The target is an NAD-binding protein from an Actinomycetes bacterium.

Target sequence: MVHMGDLGSGLIAKLARNVVQYGSWLAAFEGQRIAEAAGIELSKLAAVIRASDAKIGGASTLMFRPTVAPMGPDDHEGLVGAMRAAAELAQKDLATALQTAAQLGLELPGALVTQKYCDSIFGVGEVL

Starting minibinder sequence: GKEENEKLKQRLEEMIDEVEKTGTFNLKEFFEILDAVPKVDLSHENFQLLMKLIMLVMEAKEKEANQ

Backbone model:
Amino acid sequence: MVHMGDLGSGLIAKLARNVVQYGSWLAAFEGQRIAEAAGIELSKLAAVIRASDAKIGGASTLMFRPTVAPMGPDDHEGLVGAMRAAAELAQKDLATALQTAAQLGLELPGALVTQKYCDSIFGVGEVL
Amino acid sequence: GKEENEKLKQRLEEMIDEVEKTGTFNLKEFFEILDAVPKVDLSHENFQLLMKLIMLVMEAKEKEANQ
Repeated sequence: MVHMGDLGSGLIAKLARNVVQYGSWLAAFEGQRIAEAAGIELSKLAAVIRASDAKIGGASTLMFRPTVAPMGPDDHEGLVGAMRAAAELAQKDLATALQTAAQLGLELPGALVTQKYCDSIFGVGEVL
Repeated sequence: GKEENEKLKQRLEEMIDEVEKTGTFNLKEFFEILDAVPKVDLSHENFQLLMKLIMLVMEAKEKEANQ
């Protein structure tokens, strides 16, 4: 692992923040595509999302572990179990969203990638 | 089912409020909540509350460890 100085670390942190920001905007855009195709007013969707973010938080709620490496035998069993349950629910929800989008004539490439990587996102990927 | 999700919701909301208000939490209750999650057909609302709770607890634990 290469140590970057305070200035270099600051630049990398800003780039990481930008990746989160623009990735979140792709997700918001894809949510808007579904809503618009289904005849839902986008201002109503926006109000729902803003209320949810204010109450629960957004993308940063994922960011509670000190590493992105998959959890293993040294991690608390309850946390691993909770994250497996979360990944399974997310995968099921995204499958439904993608099926609905297809019925509306839409492709959601961000949602597709998210579904593919659900286990990795929640830290319960390829490590047993 | 619906009843188990309502009970879990109440536990999640109470602990979130406690951590936000006081910056502290009951570690035993947190782990009991985590152990309960796989036993419930988790609702979307409880999924979101769970993620928020875990983040708050882990942040509180990190601050305590660094004092």

All structures and binding changes described here came from a computational model judging predicted interfaces, and none was measured.

## Variant 1: F31Y and H44T

The binder edits F31Y and H44T were together predicted to be beneficial. In the binder's second helix, Y31 lay against the target's H76, as F31 had, while adding a hydroxyl. In the third helix, H44 had touched and hydrogen-bonded to the target's D93, which the shorter T44 only grazed. These contacts did not explain the gain, and neither edit could be credited from this variant alone. Both were carried into the parent sequence, the best design so far.

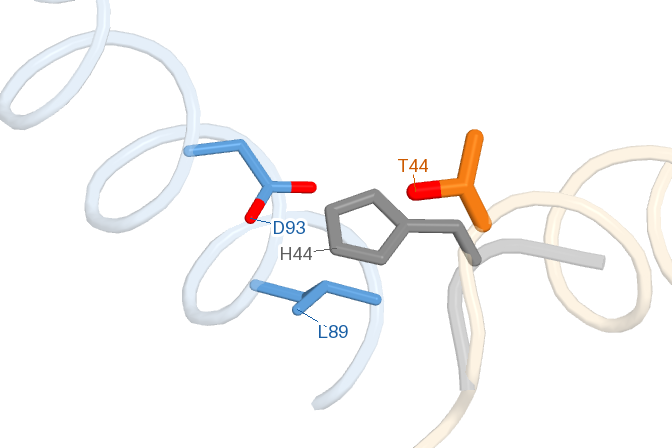
H44T near the target's L89 and D93, with the old side chain gray, the new one orange and target residues blue. Each close-up shows one of several predicted models, with close polar atoms joined by dashes; the text counts only contacts that most of the models share.

## Variant 2: M51Y and M55Y

Combining M51Y with M55Y, both in the third helix, was predicted to be strongly deleterious. The binder's M51 had nestled among the target's T61, L62, M83 and F122. Y51 kept these neighbors and added F64, whereas Y55 lost methionine's hold on T61 and F64. A rigid ring with a polar tip may have suited this mostly nonpolar pocket poorly, though the loss at position 55 could also have been responsible. Neither edit was kept.

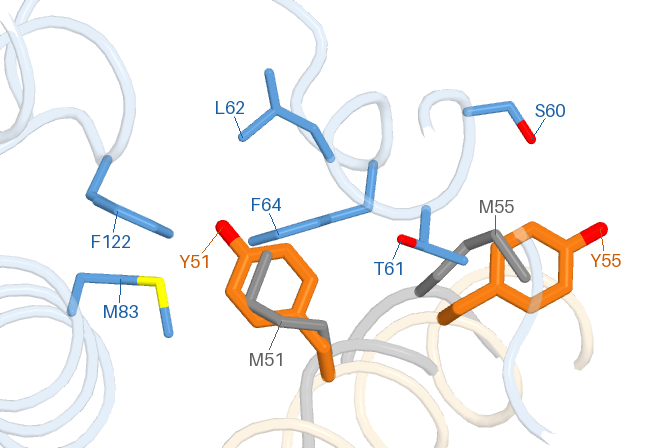
M51Y and M55Y with the target's T61, L62, F64, M83 and F122.

## Variant 3: L34E and E45P

L34E with E45P was predicted to be highly deleterious, and the model could not place the binder reliably. In the parent sequence, L34 of the second helix had covered the target's G78, L79 and A82, while E45 of the third formed a salt bridge with the target's K55. Glutamate would bring charge to a nonpolar patch, and proline would remove the bridge and might distort the helix. Either could explain the result, and both were dropped.

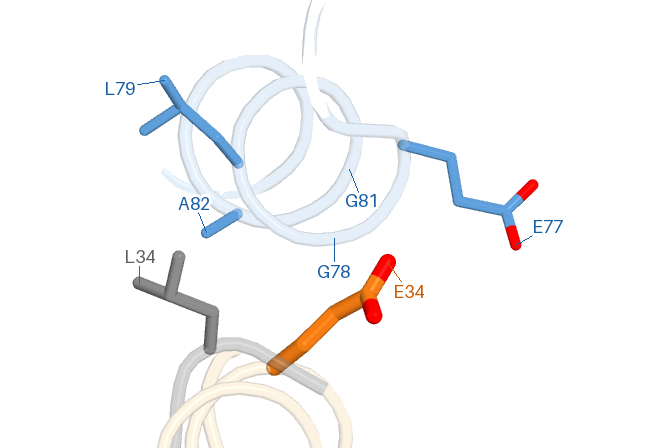
L34E with the target's E77, G78, L79, G81 and A82.

## Variant 4: L34N

On its own, L34N was predicted to be deleterious. Asparagine still reached the target's G78 and A82 but lost L79. A polar amide is a poor substitute for leucine against another leucine, so this patch probably favored a hydrophobic partner. The parent sequence kept L34.

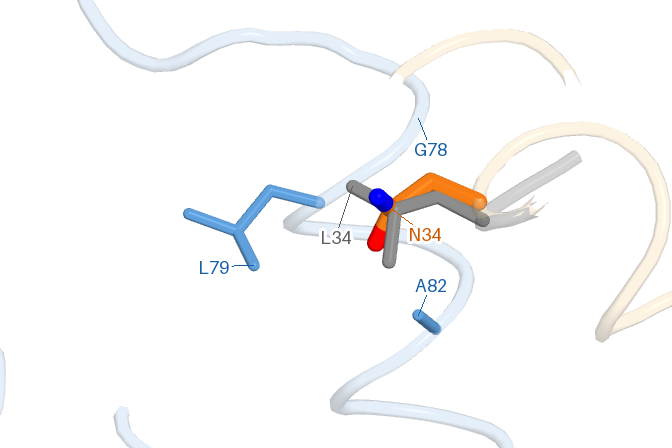
L34N beside the target's G78, L79 and A82.

## Variant 5: M51F and M58K

The prediction for M51F plus M58K was deleterious. F51 retained methionine's pocket contacts and extended to the target's F64 and A86. Farther along the third helix, K58 still met F64 but gave up L79, as did the binder's I54. The ring may have displaced neighboring side chains, or the lysine's charge may have been unwelcome on a nonpolar surface. Both edits were discarded.

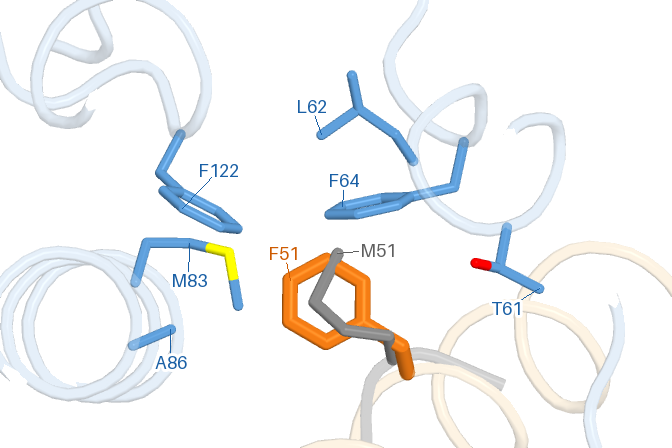
M51F among the target's T61, L62, F64, M83, A86 and F122.

## Variant 6: Q48S and M51S

Q48S and M51S together had a large deleterious effect in the prediction. In the third helix, S48 remained against the target's I56, as glutamine had been. S51 traded all of methionine's packing for a hydrogen bond to the backbone of the target's T61, and the binder's L42 and F47 both lost the target's L89. One hydrogen bond was probably poor compensation for an emptied hydrophobic pocket. The parent sequence stayed unchanged.

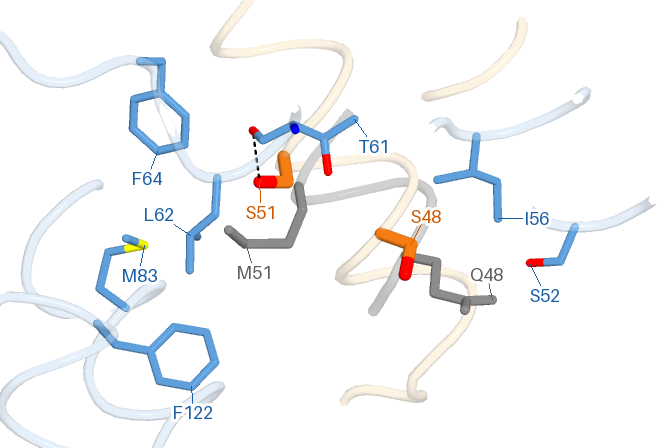
M51S and Q48S with the target's I56, T61, L62, F64, M83 and F122.

## Variant 7: Q48N and M51A

The pair Q48N and M51A was predicted to be deleterious. N48 preserved the contact with the target's I56, but A51 only brushed T61, L62 and F64 and no longer reached M83 or F122. As with serine, a side chain too short for the pocket was the likely cause, although position 48 had again changed alongside it. Neither edit went forward.

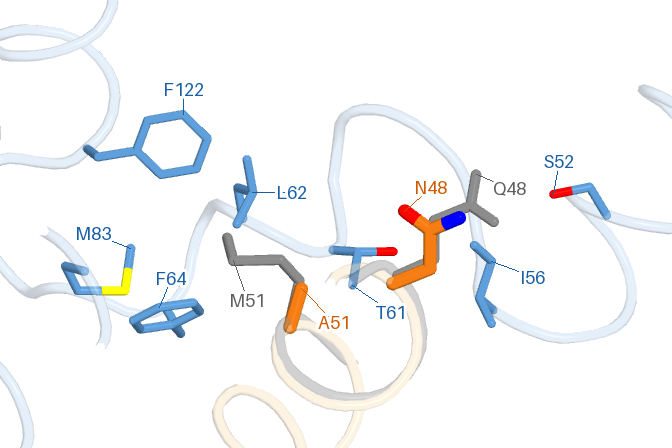
M51A and Q48N with the target's I56, T61, L62, F64, M83 and F122.

## Variant 8: Q48W

Q48W was predicted to be neutral. Tryptophan rested on the target's I56, just as glutamine had, while the binder's M51 exchanged contact with T61 for F64. Position 48 apparently had room for a large ring, but the extra bulk found no new partner. The parent sequence retained Q48.

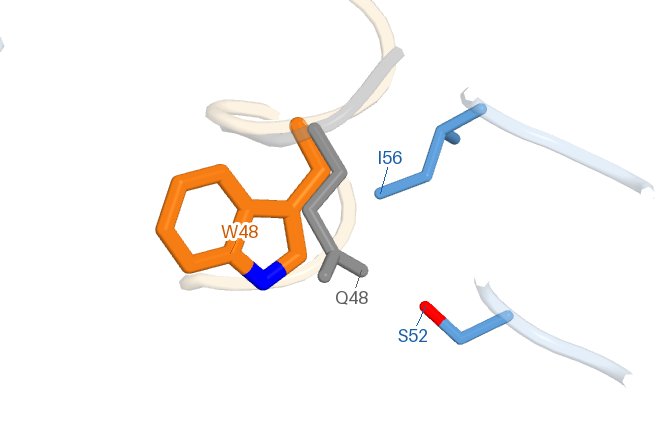
Q48W near the target's S52 and I56.

## Variant 9: D35N and V37L

For D35N with V37L, both in the second helix, the predicted effect was deleterious. Position 35 only skimmed the target's G78 before and after, and L37 met the target's A82 as valine had. The contacts offered no explanation. Leucine may have been too long for a close approach to alanine, or the lost negative charge may have mattered. Both edits were set aside.

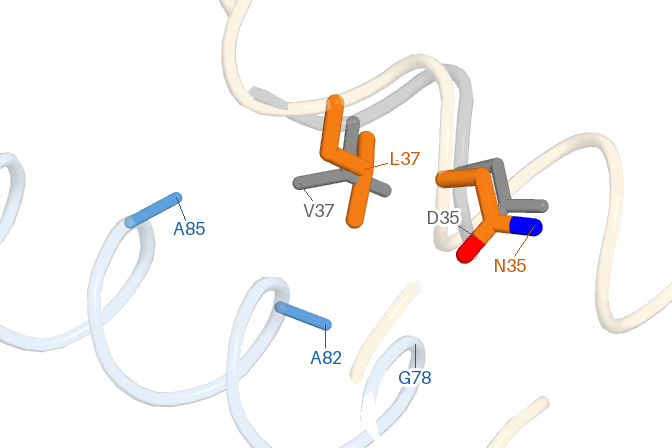
V37L and D35N beside the target's G78, A82 and A85.

## Variant 10: I54L

The third-helix edit I54L came out neutral in the prediction. Leucine kept isoleucine's contacts with the target's F64 and L79 and added M83, while the binder's M55 lost F64. This hydrophobic surface seemed to accept either branching pattern in a side chain of the same size. I54 stayed in the parent sequence.

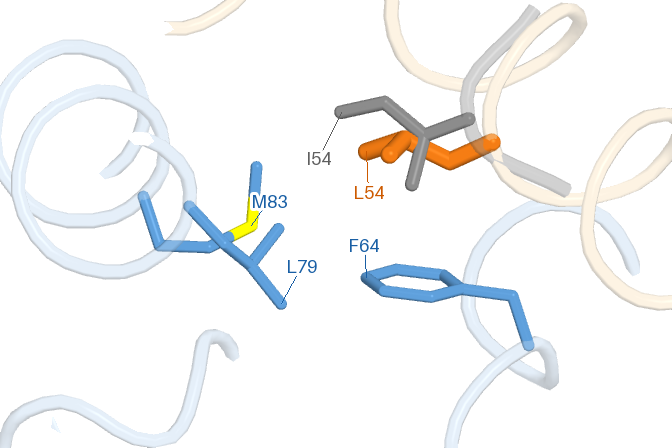
I54L against the target's F64, L79 and M83.

## Variant 11: V37A and K52P

Together, V37A and K52P were predicted to be severely deleterious. A37 no longer made lasting contact with the target's A82. In the third helix, P52 touched the target's I56 and T61, but lysine's hydrogen bond to the backbone of the target's K55 was gone. Proline also lacks the amide hydrogen that a helix needs, so distortion may have compounded these losses. Neither edit was adopted.

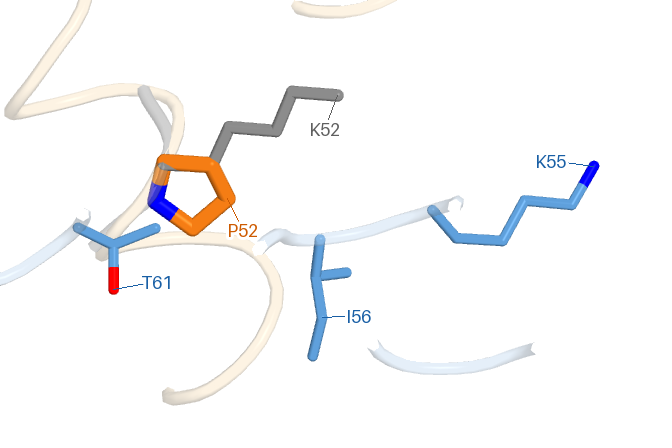
K52P with the target's K55, I56 and T61.

## Variant 12: Y31F

Y31F, a return to the starting residue, was predicted to be deleterious. Both rings lay against H76 in a target loop, though the binder's L34 lost A82 with phenylalanine present. This edit isolated the tyrosine hydroxyl and suggested that Y31 had contributed to the gain in variant 1. A polar tip may suit a histidine neighbor, but no hydrogen bond to it was identified. Y31 was retained.

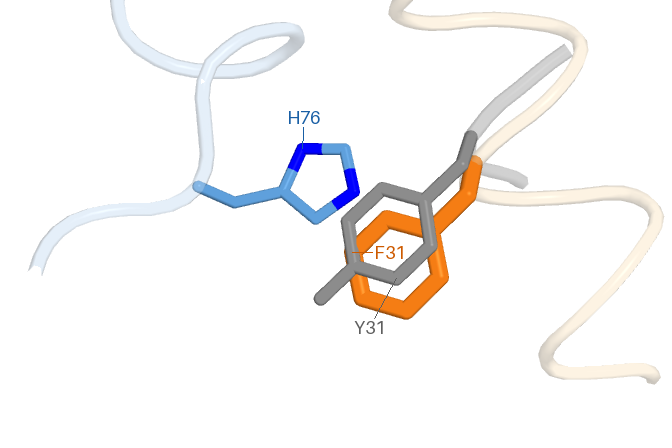
Y31F beside the target's H76.

## Variant 13: Q48F and M58Y

Q48F combined with M58Y was predicted to be beneficial. F48 took over glutamine's contact with the target's I56, and Y58 stayed against the target's F64 while losing L79. Elsewhere, the binder's P38 met the target's G81, and T44 hydrogen-bonded to D93, but both contacts had also appeared in unimproved variants. Aromatic rings plausibly suited the nonpolar I56 and F64, although the contribution of each was unresolved. Both edits joined the parent sequence.

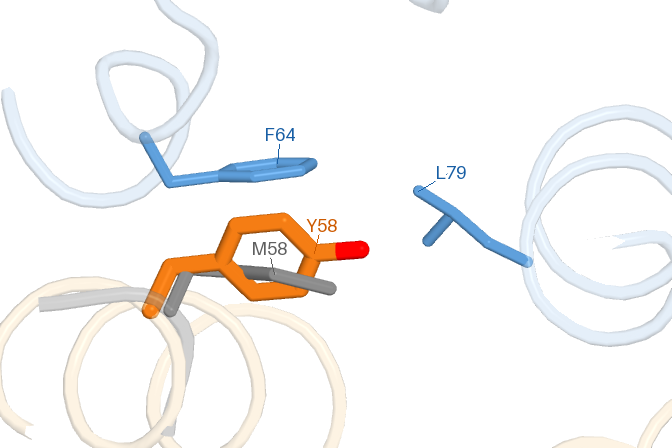
M58Y with the target's F64 and L79.

## Variant 14: Y31V and F47Y

The predicted effect of Y31V with F47Y was strongly deleterious. V31 scarcely reached the target's H76. In the third helix, F47 had contacted the target's A86, L89, A90 and F122, of which Y47 kept only A86 and L89, and the binder's loop residue L42 lost L89. Removing the ring at position 31 and adding a hydroxyl to a nonpolar site at position 47 were both plausible costs. Both edits were rejected.

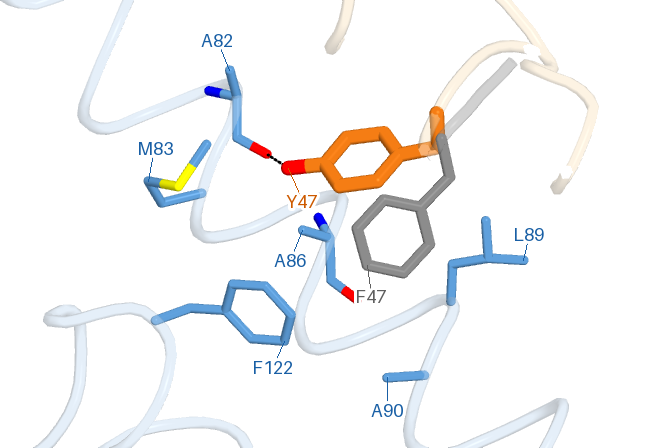
F47Y among the target's A82, M83, A86, L89, A90 and F122.

## Variant 15: F47L

Made alone, F47L was predicted to be beneficial. Leucine held the target's A86 and L89 and gave up A90 and F122, so the gain was not explained by added contacts. Y47 had the same partners, which suggested that shape and polarity mattered more than reach. A compact, nonpolar side chain may simply have fitted more easily against this target helix. L47 entered the parent sequence.

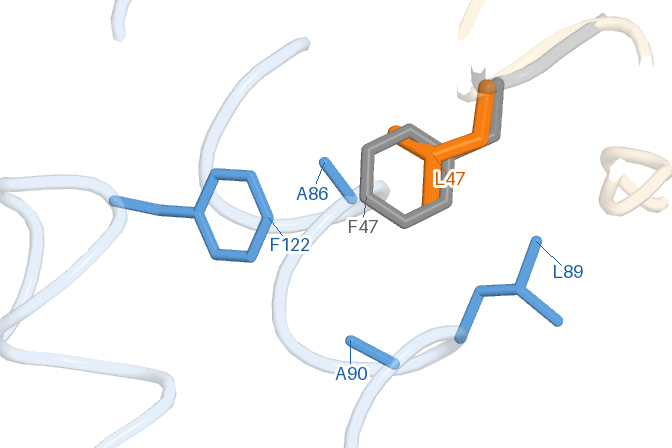
F47L with the target's A86, L89, A90 and F122.

## Variant 16: L34Q and L47K

L34Q and L47K were jointly predicted to be very deleterious, leaving no trustworthy bound arrangement. The binder's L34 had covered the target's G78 and L79, and L47 had covered A86 and L89. An amide and a charged amine are costly to shield from water without polar partners, so both nonpolar patches were probably poorly served. The parent sequence kept both leucines.

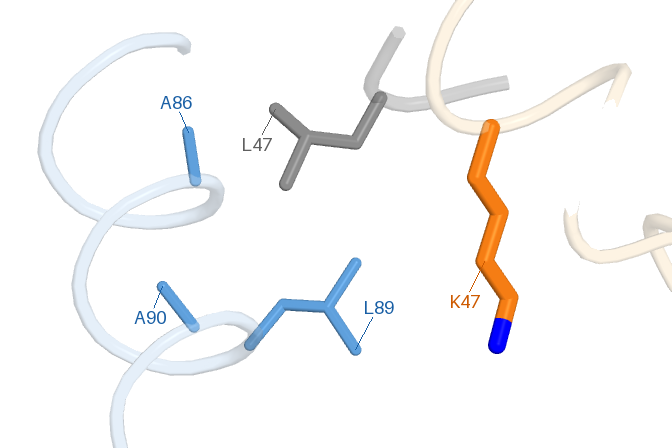
L47K near the target's A86, L89 and A90.

## Variant 17: M51Q and I54W

Pairing M51Q with I54W gave a strongly deleterious prediction. Although similar to methionine in length, Q51 made only glancing contact with the target's pocket. W54 kept the target's F64 and L79 and spread onto A82 and M83. Glutamine may have been too polar, or tryptophan bulky enough to hold its neighbor away from the target. Neither was carried forward.

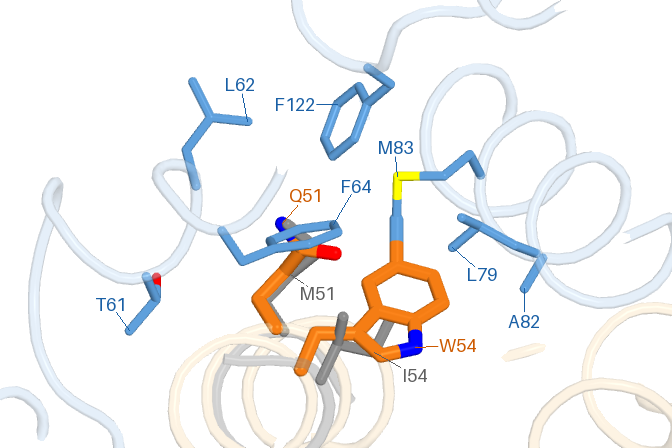
M51Q and I54W with the target's T61, L62, F64, L79, A82, M83 and F122.

## Variant 18: M51Y and Y58L

M51Y with Y58L was predicted to be deleterious by a wide margin. Y51 again added the target's F64 to methionine's contacts, and L58 remained against F64 as tyrosine had. The similar outcome of variant 2 made M51Y the likelier cause, perhaps through crowding or a buried hydroxyl, though it was never tested alone. M51 and Y58 were retained.

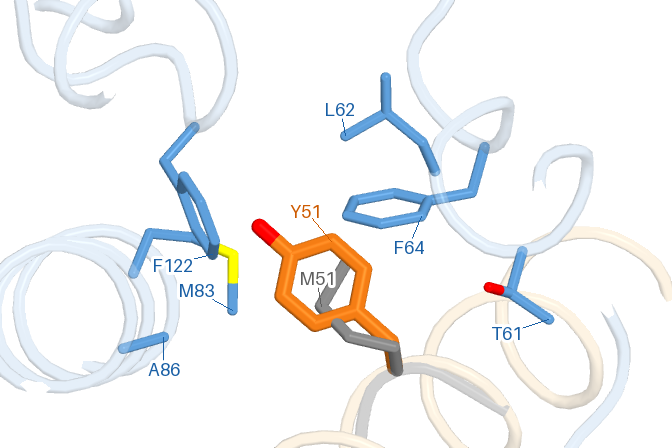
M51Y among the target's T61, L62, F64, M83, A86 and F122.

## Variant 19: V37L and E45Q

V37L together with E45Q was predicted to be deleterious. L37 still touched the target's A82, but the neighboring binder residue P38 lost G81. Uncharged Q45 gave up the salt bridge to the target's K55 and found no other stable partner. That loss was a plausible cost, as was the longer leucine shared with variant 9. The parent sequence was left as it was.

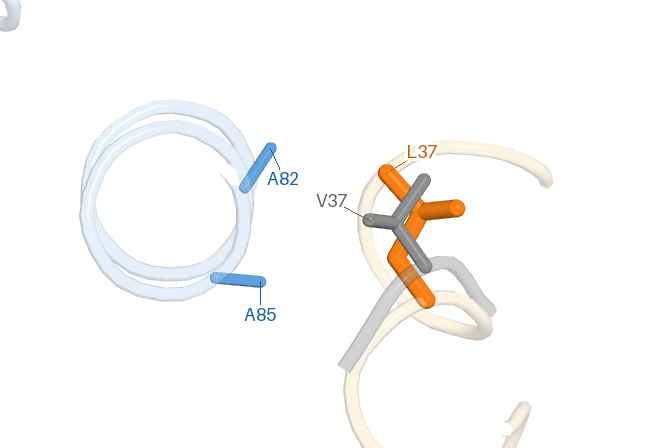
V37L beside the target's A82 and A85.

## What the predictions favored

The best design came from variant 15 and carried F31Y, H44T, F47L, Q48F and M58Y. Its interface was modelled with confidence, and its predicted binding was far better than that of the starting design.

Final sequence: GKEENEKLKQRLEEMIDEVEKTGTFNLKEFYEILDAVPKVDLSTENLFLLMKLIMLVYEAKEKEANQ

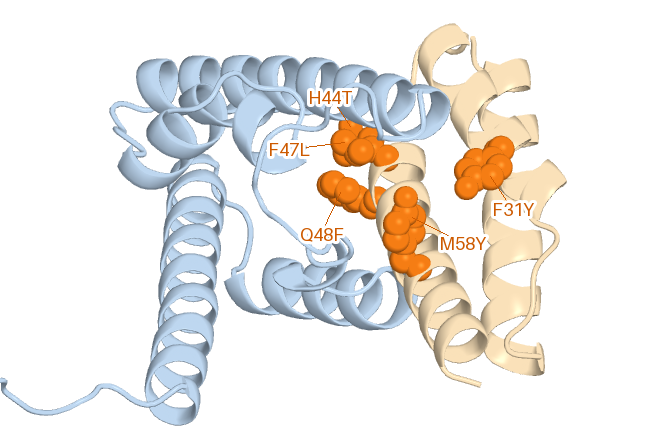
The whole final complex, with the target pale blue, the binder pale orange and side chains that differ from the start as orange spheres.

The predictions favored a hydrophobic face on the binder's second and third helices. At its center, flexible M51 filled the target pocket formed by T61, L62, M83 and F122. Every variant that replaced it fared worse, though each carried a second edit. Around it, medium-sized aliphatic side chains were favored: leucine at 34 for the target's G78 and L79, valine at 37 for A82, leucine at 47 for A86 and L89, and isoleucine or leucine at 54 for F64 and L79.

Aromatic rings suited other positions. Tyrosine was preferred to phenylalanine at 31, beside the target's H76, while F48 and Y58 were favored as a pair against the target's I56 and F64. The binder's polar contacts were salt bridges from E13 and E45 to the target's K55, a hydrogen bond from K52 to that residue's backbone, and another from T44 to the target's D93, none of them tested in isolation.

The predictions argued against polar or charged side chains at binder positions 34 and 47, against small, polar or aromatic replacements for M51, and against prolines in the third helix. They also cautioned against adding bulk merely to reach more of the target, since larger side chains at 51 and 54 gained contacts in variants that lost ground, while a smaller one at 47 improved predicted binding.